# Designing a minibinder for a Flavobacteriia protein

An exposed β-strand edge poses a mixed chemical problem. Its backbone offers hydrogen bonds with strict geometry, while the side chains at this site alternate between greasy and acidic. A binder has to cover the nonpolar groups without leaving buried charges unpaired.

The target was a putative ATP-dependent zinc protease domain-containing protein from Flavobacteriia: MEVKQKKIIGRKDIISFPSFELEHVPVKIDSGAYSSSMHCQSIEIIEFGNKAQLRVVFLDKEIKGYTGKEVVFDEFKTKTVKSSNGIAQERFFVKGTASLFGESFETVFSLTERTGLRNPILLGRRLLNKRFLIDTAKTNCSYKYENK

The starting design was a minibinder of 74 residues: QPALTAEEMKRRARALAERAYRRGMVDRREYRRLRREIERLDAEPEDGPVRRFRFRDPEAGERLFEISRALRAQ

This is the structural model for those sequences.
């Protein structure tokens, strides 16, 4: 039986998401959330009979790594969630790849229109579990690892 | 970037259909049929930045879906 020491990830980082064509974007590590989330400038649905496409522009102009490019998803999931007022809202989920410590990790991202651009991308436990120890005193651990 | 309007989405769909025709993916009769359905595109925005667009004929919609996937795979 091999005891493998998990890499240490800090409270925030700068990483890439190749499947979303995003490079060196700011992320926050959020152990309080199961699913990762990503702010989107726009989310558009085109229904093609019994099929649908989700068309997404990630982030916003003020955020480093913003491309303005439309990324198309032929596969996505929706979930209806209630807001605090009981009003139903659709939430969209897509698979994507995050690049961390020179490795690629596939996970699921919920897509949101988040106000407050300080933390547009949150990495949740679905990505973090069994892979990393979190040291809240550190930052940019993956970025430093990849640029040494 | 401004949110997509119905007219902008129609313009994109027209371009998609034209590319398919030029590449021989659809013949002239099918191309004309797709163009007609594109002009009937429904654009009913829900709230905020999430926009919803719908083709009224499901078969035409599915054909355009197939075309979109095939052209993006190249």
């Amino acid at each position: 039986m091999e005891v493998k020491q998990k890499k240490i990830i800090g409270r925030k980082d700068i990483i890439s998401f190749p499947s979303f064509e995003l490079e060196h974007v700011p992320v926050k590590i959020d152990s309080g959330a199961y699913s990762s989330s990503m702010h989107c400038q726009s989310i558009e649905i085109i229904e093609f009979g019994n099929k649908a496409q989700l068309r997404v522009v990630f982030l916003d102009k003020e955020i480093k790594g913003y491309t303005g490019k439309e990324v198309v998803f032929d596969e996505f999931k929706t979930k209806t969630v209630k807001s605090s007022n009981g009003i139903a809202q659709e939430r969209f989920f897509v698979k994507g790849t995050a690049s961390l410590f020179g490795e690629s990790f596939e996970t699921v991202f919920s897509l949101t229109e988040r106000t407050g651009l300080r933390n547009p991308i949150l990495l949740g436990r679905r990505l973090l579990n069994k892979r990393f120890l979190i040291d809240t005193a550190k930052t940019n651990c993956s970025y430093k690892y990849e640029n040494k | 970037q401004p949110a997509l309007t119905a007219e902008e989405m129609k313009r994109r769909a027209r371009a998609l259909a034209e590319r398919a025709y030029r590449r021989g993916m659809v013949d002239r009769r099918e191309y004309r049929r797709l163009r007609r359905e594109i002009e009937r595109l429904d654009a009913e925005p829900e709230d905020g930045p999430v926009r919803r667009f719908r083709f009224r004929d499901p078969e035409a919609g599915e054909r355009l879906f197939e075309i979109s996937r095939a052209l993006r795979a190249q």

All structures and effects on binding were computed, and none was tested experimentally.

At the start, the binder's second strand paired with the target's backbone from Ile43 to Glu47, and its third helix lay across the target's Phe48, Gln53 and Asp74. Each round was made from, and compared with, the best design so far, called the parent sequence.

## Round 1: F65R

F65R was predicted to weaken binding and was dropped. In the binder's third helix, Phe65 had rested against the target's Phe48, Lys51 and Asp74. The arginine variant could not be placed reliably, suggesting that a positive charge near Asp74 did not make up for the lost ring.

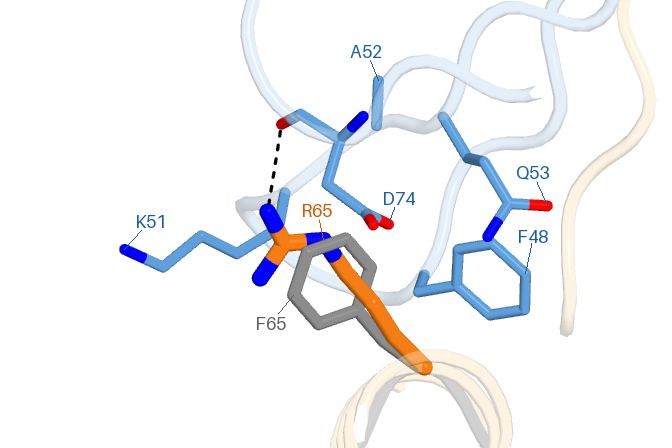
F65R is shown with the old side chain in gray, the new one in orange, and target residues Phe48, Lys51, Ala52, Gln53 and Asp74 in blue. Dashes in these pictures mark polar contacts in a single prediction; the text goes by what most predictions agree on, which may be fewer bonds.

## Round 2: E62N

E62N came out ahead in the prediction and entered the parent sequence. Glu62, also in the third helix, had only grazed the target's Phe48, Gly49 and Lys51. Asn62 hydrogen-bonded to the target's loop residue Asn50, including its backbone. An amide can donate hydrogen bonds as well as accept them, which probably suited this loop better than a carboxylate.

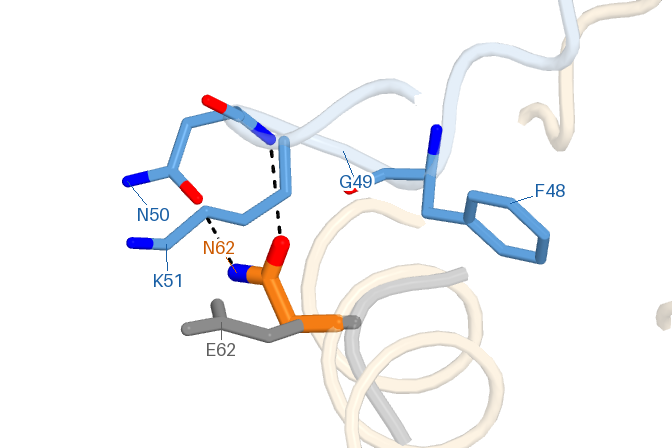
E62N is shown beside target residues Phe48, Gly49, Asn50 and Lys51.

## Round 3: R69A

R69A scored far below the parent sequence. The binder's Arg69 had reached from the third helix to the target's Asp74, which alanine scarcely touched. Contacts from binder Gln1 to target Gln41 and binder Phe65 to target Gln53 also disappeared. A long, positive side chain apparently suited this acidic spot.

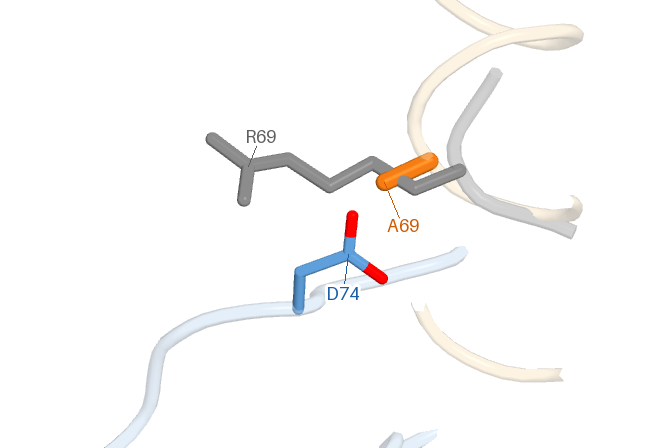
R69A is shown with the target's Asp74.

## Round 4: F53N, L64R, F65L and R72S

Together, F53N, L64R, F65L and R72S were predicted to be severely damaging. The binder's Phe53 had covered target Ile46, Leu64 and Phe65 had met target Phe48, and Arg72 had formed a salt bridge with target Asp74. No dependable pose emerged. Lost nonpolar packing was a plausible cause, though no single substitution could be blamed.

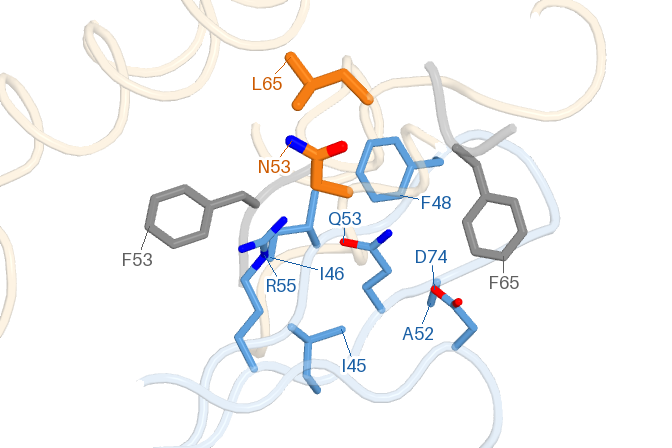
F65L and F53N are laid onto the earlier design's pose, near target residues including Ile46, Phe48 and Asp74.

## Round 5: D47P

D47P came out behind in the prediction. Neither aspartate nor proline at this binder loop position kept a steady contact with the target, so the contacts did not explain the loss.

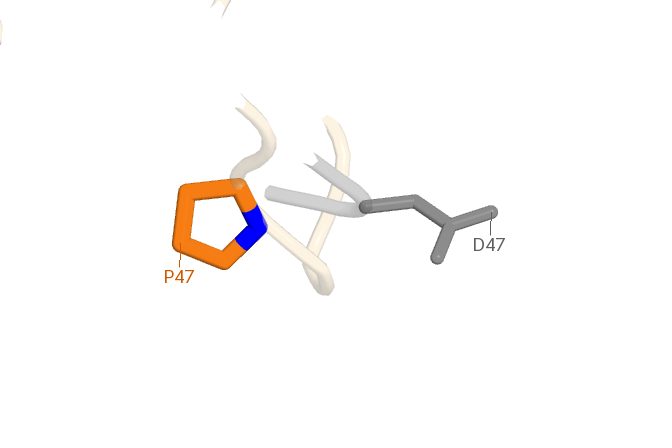
D47P is shown with the old binder laid onto the new pose and no target residue near enough to draw.

## Round 6: N62Q

N62Q was predicted to weaken binding greatly, so Asn62 stayed. Glutamine kept the amide but lost the hydrogen bonds to the target's Asn50, merely brushing Phe48, Gly49 and Lys51. The extra methylene probably carried the amide out of position.

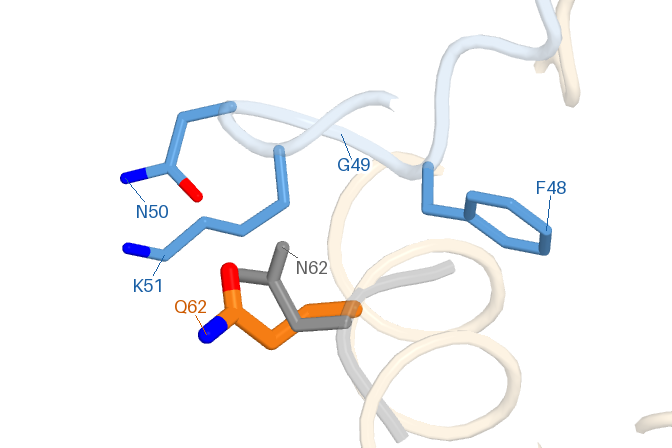
N62Q is shown beside target residues Phe48, Gly49, Asn50 and Lys51.

## Round 7: R54T, P58Q, N62S and F65L

The combination of R54T, P58Q, N62S and F65L scored far below the parent sequence. It replaced the binder residues that paired with the target's Glu47, skimmed Gly49, hydrogen-bonded to Asn50 and lay against Phe48, respectively. The variant's placement was uncertain, and the individual effects could not be separated.

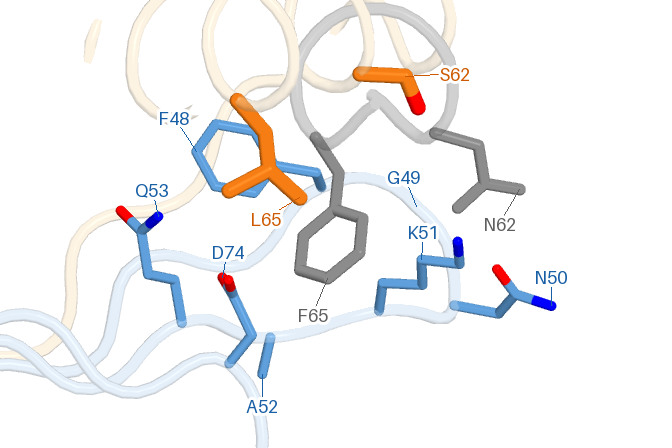
F65L and N62S are shown with target residues including Phe48, Asn50, Lys51 and Asp74.

## Round 8: R52E, R54L, F65L and R69E

With R52E, R54L, F65L and R69E, the design fell far behind in the prediction. The binder's Arg52 had formed salt bridges with target Glu47 and Glu90, Arg54 had paired with target Glu47, and Arg69 had touched target Asp74. No trustworthy pose remained. Glutamates facing these acids were likely repelled, although the binder also lost its Phe65 ring.

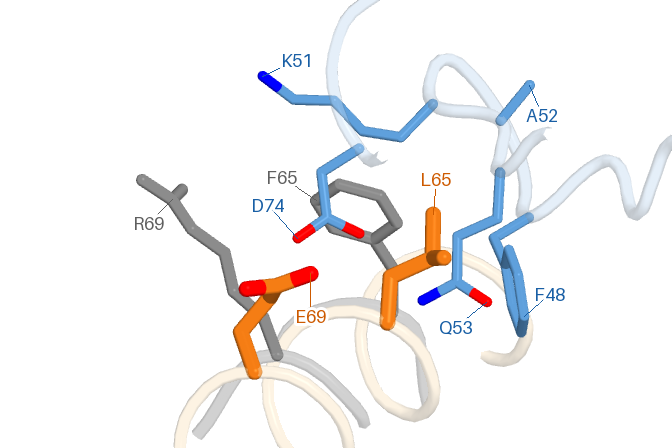
F65L and R69E are laid onto the earlier design's pose, near target residues including Phe48, Lys51 and Asp74.

## Round 9: Q1A, V50M, L64F and R72H

Q1A, V50M, L64F and R72H were jointly predicted to weaken binding sharply. The original residues had contacted, in order, the target's Gln41, its Ile45 and Phe92, its Phe48, and its Val72 and Asp74. Crowding by larger side chains or loss of the Arg72 salt bridge might have contributed, but the pose was too uncertain to tell.

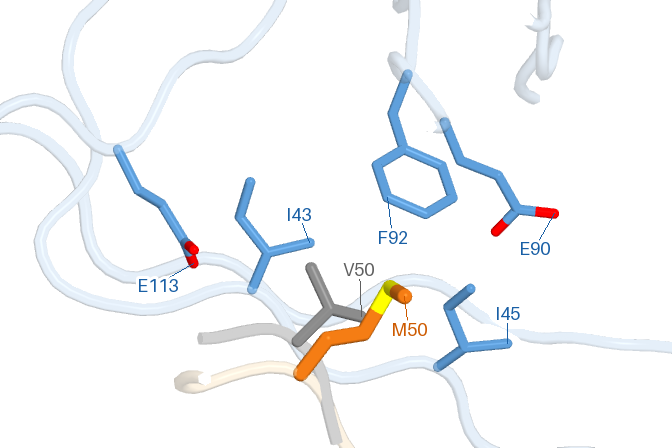
V50M is shown among target residues Ile43, Ile45, Glu90, Phe92 and Glu113.

## Round 10: F65L

On its own, F65L was predicted to be highly damaging. Leucine still met the target's Phe48, Lys51 and Gln53, but no longer Ala52 or Asp74. Elsewhere, binder Asn62 lost its hydrogen bonds to target Asn50, binder Val50 left target Ile45, and binder Arg69 approached the like charge of target Lys51. The broad, flat ring may therefore have helped seat the whole helix.

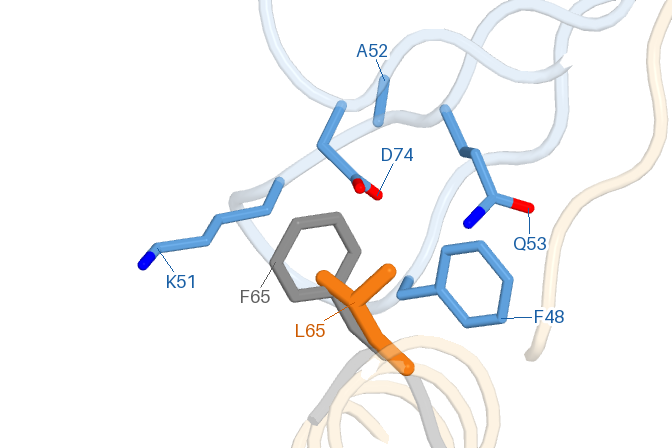
F65L is shown with target residues Phe48, Lys51, Ala52, Gln53 and Asp74.

## Round 11: R52P

R52P scored far below the parent sequence. From the binder's pairing strand, Arg52 had lain over the target's Ile45 and bridged to Glu47 and Glu90. Proline removed the charge and fits β-strands poorly, and either could explain why no convincing pose was found.

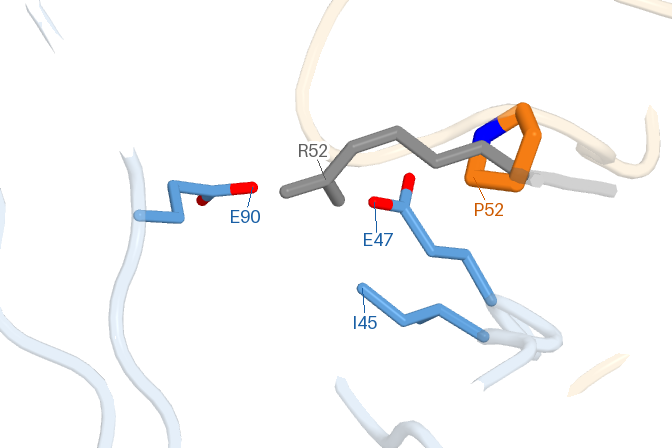
R52P is laid onto the earlier design's pose beside target residues Ile45, Glu47 and Glu90.

## Round 12: F53Y

F53Y was predicted to be tolerated, with no clear gain, and was not kept. The backbone hydrogen bonds to the target's Ile45 and Glu47 survived, while the ring's contact shifted from Ile46 to Glu44. Binder Gln1 lost target Gln41, and binder Val50 lost target Ile45. Preserved strand pairing may have cushioned these changes.

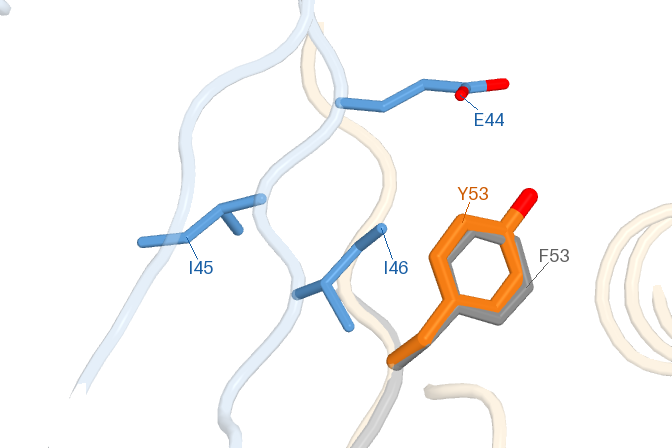
F53Y is shown with target residues Glu44, Ile45 and Ile46.

## Round 13: R12H, R52K, S68Y and R72F

The prediction put R12H, R52K, S68Y and R72F far behind. The binder's arginines had formed salt bridges with the target's Glu70, Glu47, Glu90 and Asp74, and Ser68 had hydrogen-bonded to target Gln53. Reduced positive charge and added bulk were possible causes, but the variant could not be positioned with confidence.

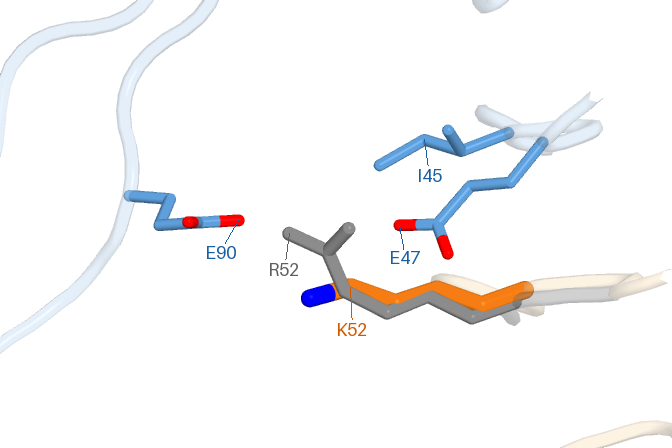
R52K is shown with target residues Ile45, Glu47 and Glu90.

## Round 14: N62T

N62T scored below the parent sequence. Threonine only skimmed the target's Phe48, Gly49 and Asn50, without asparagine's hydrogen bonds, and binder Phe53 lost contact with target Ile46. Alongside glutamate and glutamine, this suggested that position 62 needed both a suitable polar group and a particular reach.

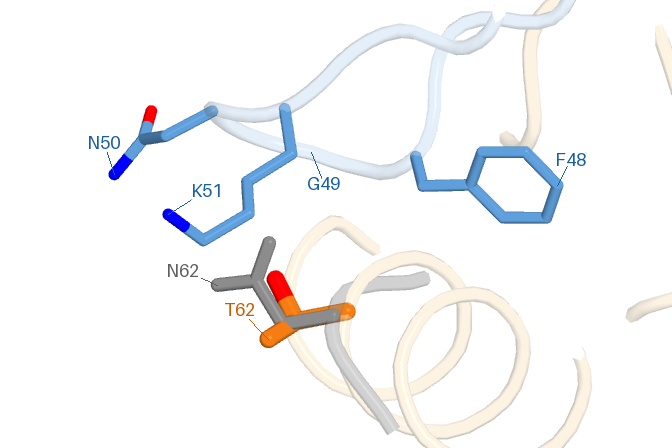
N62T is shown beside target residues Phe48, Gly49, Asn50 and Lys51.

## Round 15: A13F, P49R, V50T and F65Y

Together, A13F, P49R, V50T and F65Y were predicted to strengthen binding, and all entered the parent sequence. In the binder's first helix, Ala13 had made no lasting contact, whereas Phe13 reached the target's nonpolar Ile46 and Phe48. In the loop before the pairing strand, Pro49 had simply touched target Glu113. Arg49 added a salt bridge to it, contacts with target Gln41 and Thr112, and a backbone hydrogen bond with target Ile43.

Binder Thr50 retained valine's contacts with target Ile45 and Phe92, and Tyr65 retained phenylalanine's except for target Ala52. Binder Phe53 lost target Ile46. The additions at positions 13 and 49 offered a plausible explanation, but no variant isolated them.

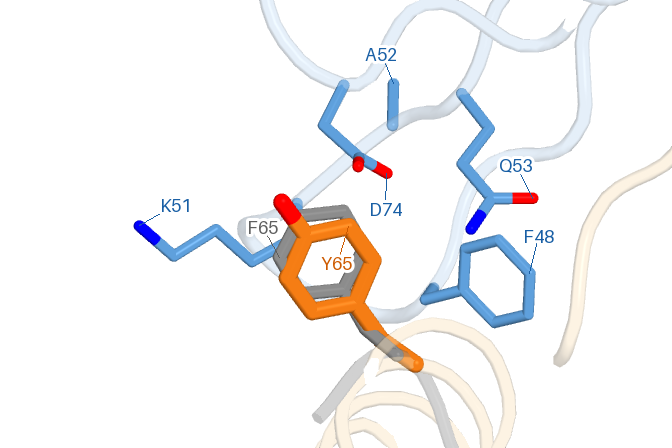
F65Y is shown with target residues Phe48, Lys51, Ala52, Gln53 and Asp74.

## Round 16: D42E

D42E scored about level with the new parent sequence and was not adopted. It preserved the charge at a position in the binder's first strand where neither residue consistently touched the target.

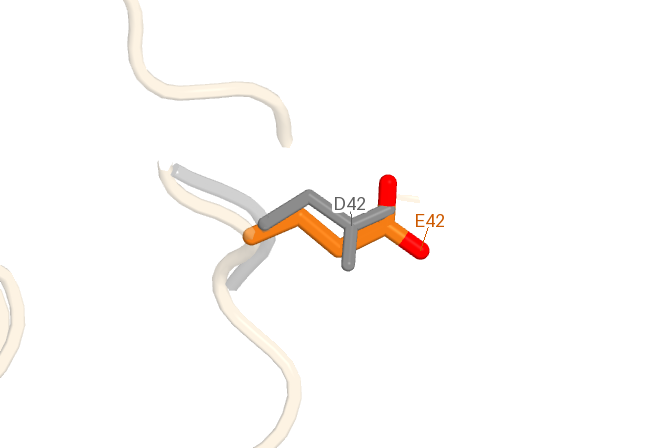
D42E is shown with no target residue near enough to draw.

## Round 17: Q1M

Q1M left predicted binding essentially unchanged, and the parent sequence stood. At the binder's amino terminus, both residues only grazed target Gln41. Binder Phe53 regained target Ile46 without evident benefit.

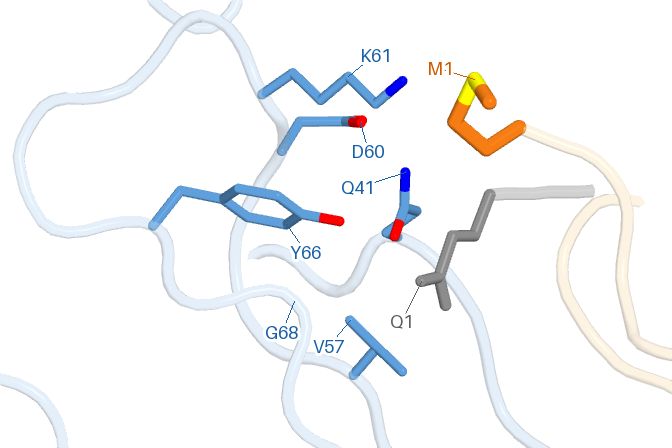
Q1M is shown with target residues including Gln41, Val57 and Tyr66.

## Round 18: L4W, R49N, F53L and Y65R

The set L4W, R49N, F53L and Y65R came out far behind in the prediction. Binder Trp4 kept target Glu44 and added Glu70, while Leu53 preserved strand pairing and touched target Ile46 instead of Glu44. Asn49 hydrogen-bonded to the target backbone at Cys40 and Ile43 but gave up arginine's packing and its Glu113 salt bridge.

Binder Arg65 gained a salt bridge to target Asp74 but left Gln53. Hydrogen bonds from binder Asn62 to the target's Asn50 backbone and from Ser68 to target Gln53 also vanished. The new contacts apparently failed to offset these combined losses.

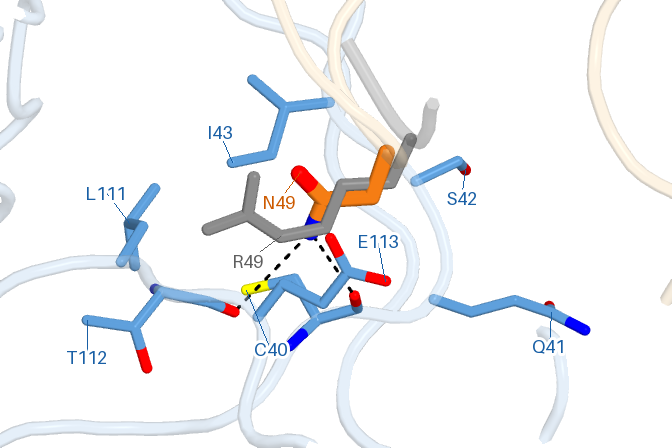
R49N is shown with target residues including Cys40, Gln41, Ile43 and Glu113.

## The design with A13F, P49R, V50T, E62N and F65Y

The best design came from round 15: QPALTAEEMKRRFRALAERAYRRGMVDRREYRRLRREIERLDAEPEDGRTRRFRFRDPEAGNRLYEISRALRAQ

It scored far above the starting design, and its interface was predicted with confidence.

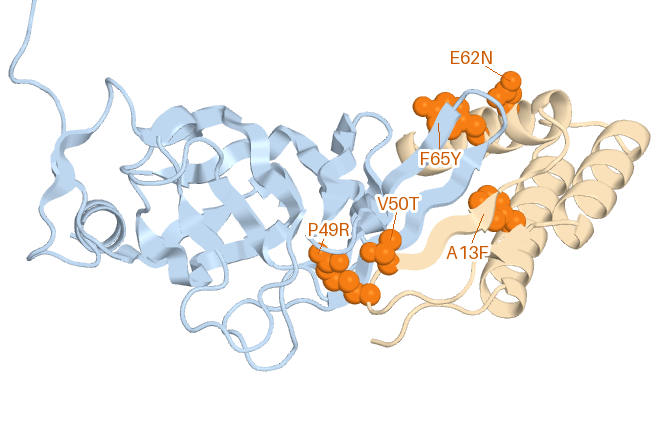
The final complex is shown with the target in pale blue, the binder in pale orange, and side chains that differ from the start as orange spheres.

The predictions favored a binder whose backbone, from positions 49 to 55, paired with the target's strand edge. They favored arginines facing the target's acids: binder position 49 at Glu113, 52 and 54 around Glu47, 69 and 72 at Asp74, and 12 at Glu70. Only 52 and 69 were probed individually. Nonpolar side chains at binder positions 9, 13, 55 and 64 covered the target's Ile46 and Phe48.

In the third helix, the clearest preferences were asparagine at 62, facing target Asn50, and an aromatic ring at 65. The predictions argued against leucine or arginine at 65, glutamine or threonine at 62, alanine at 69, and proline at 47 or 52.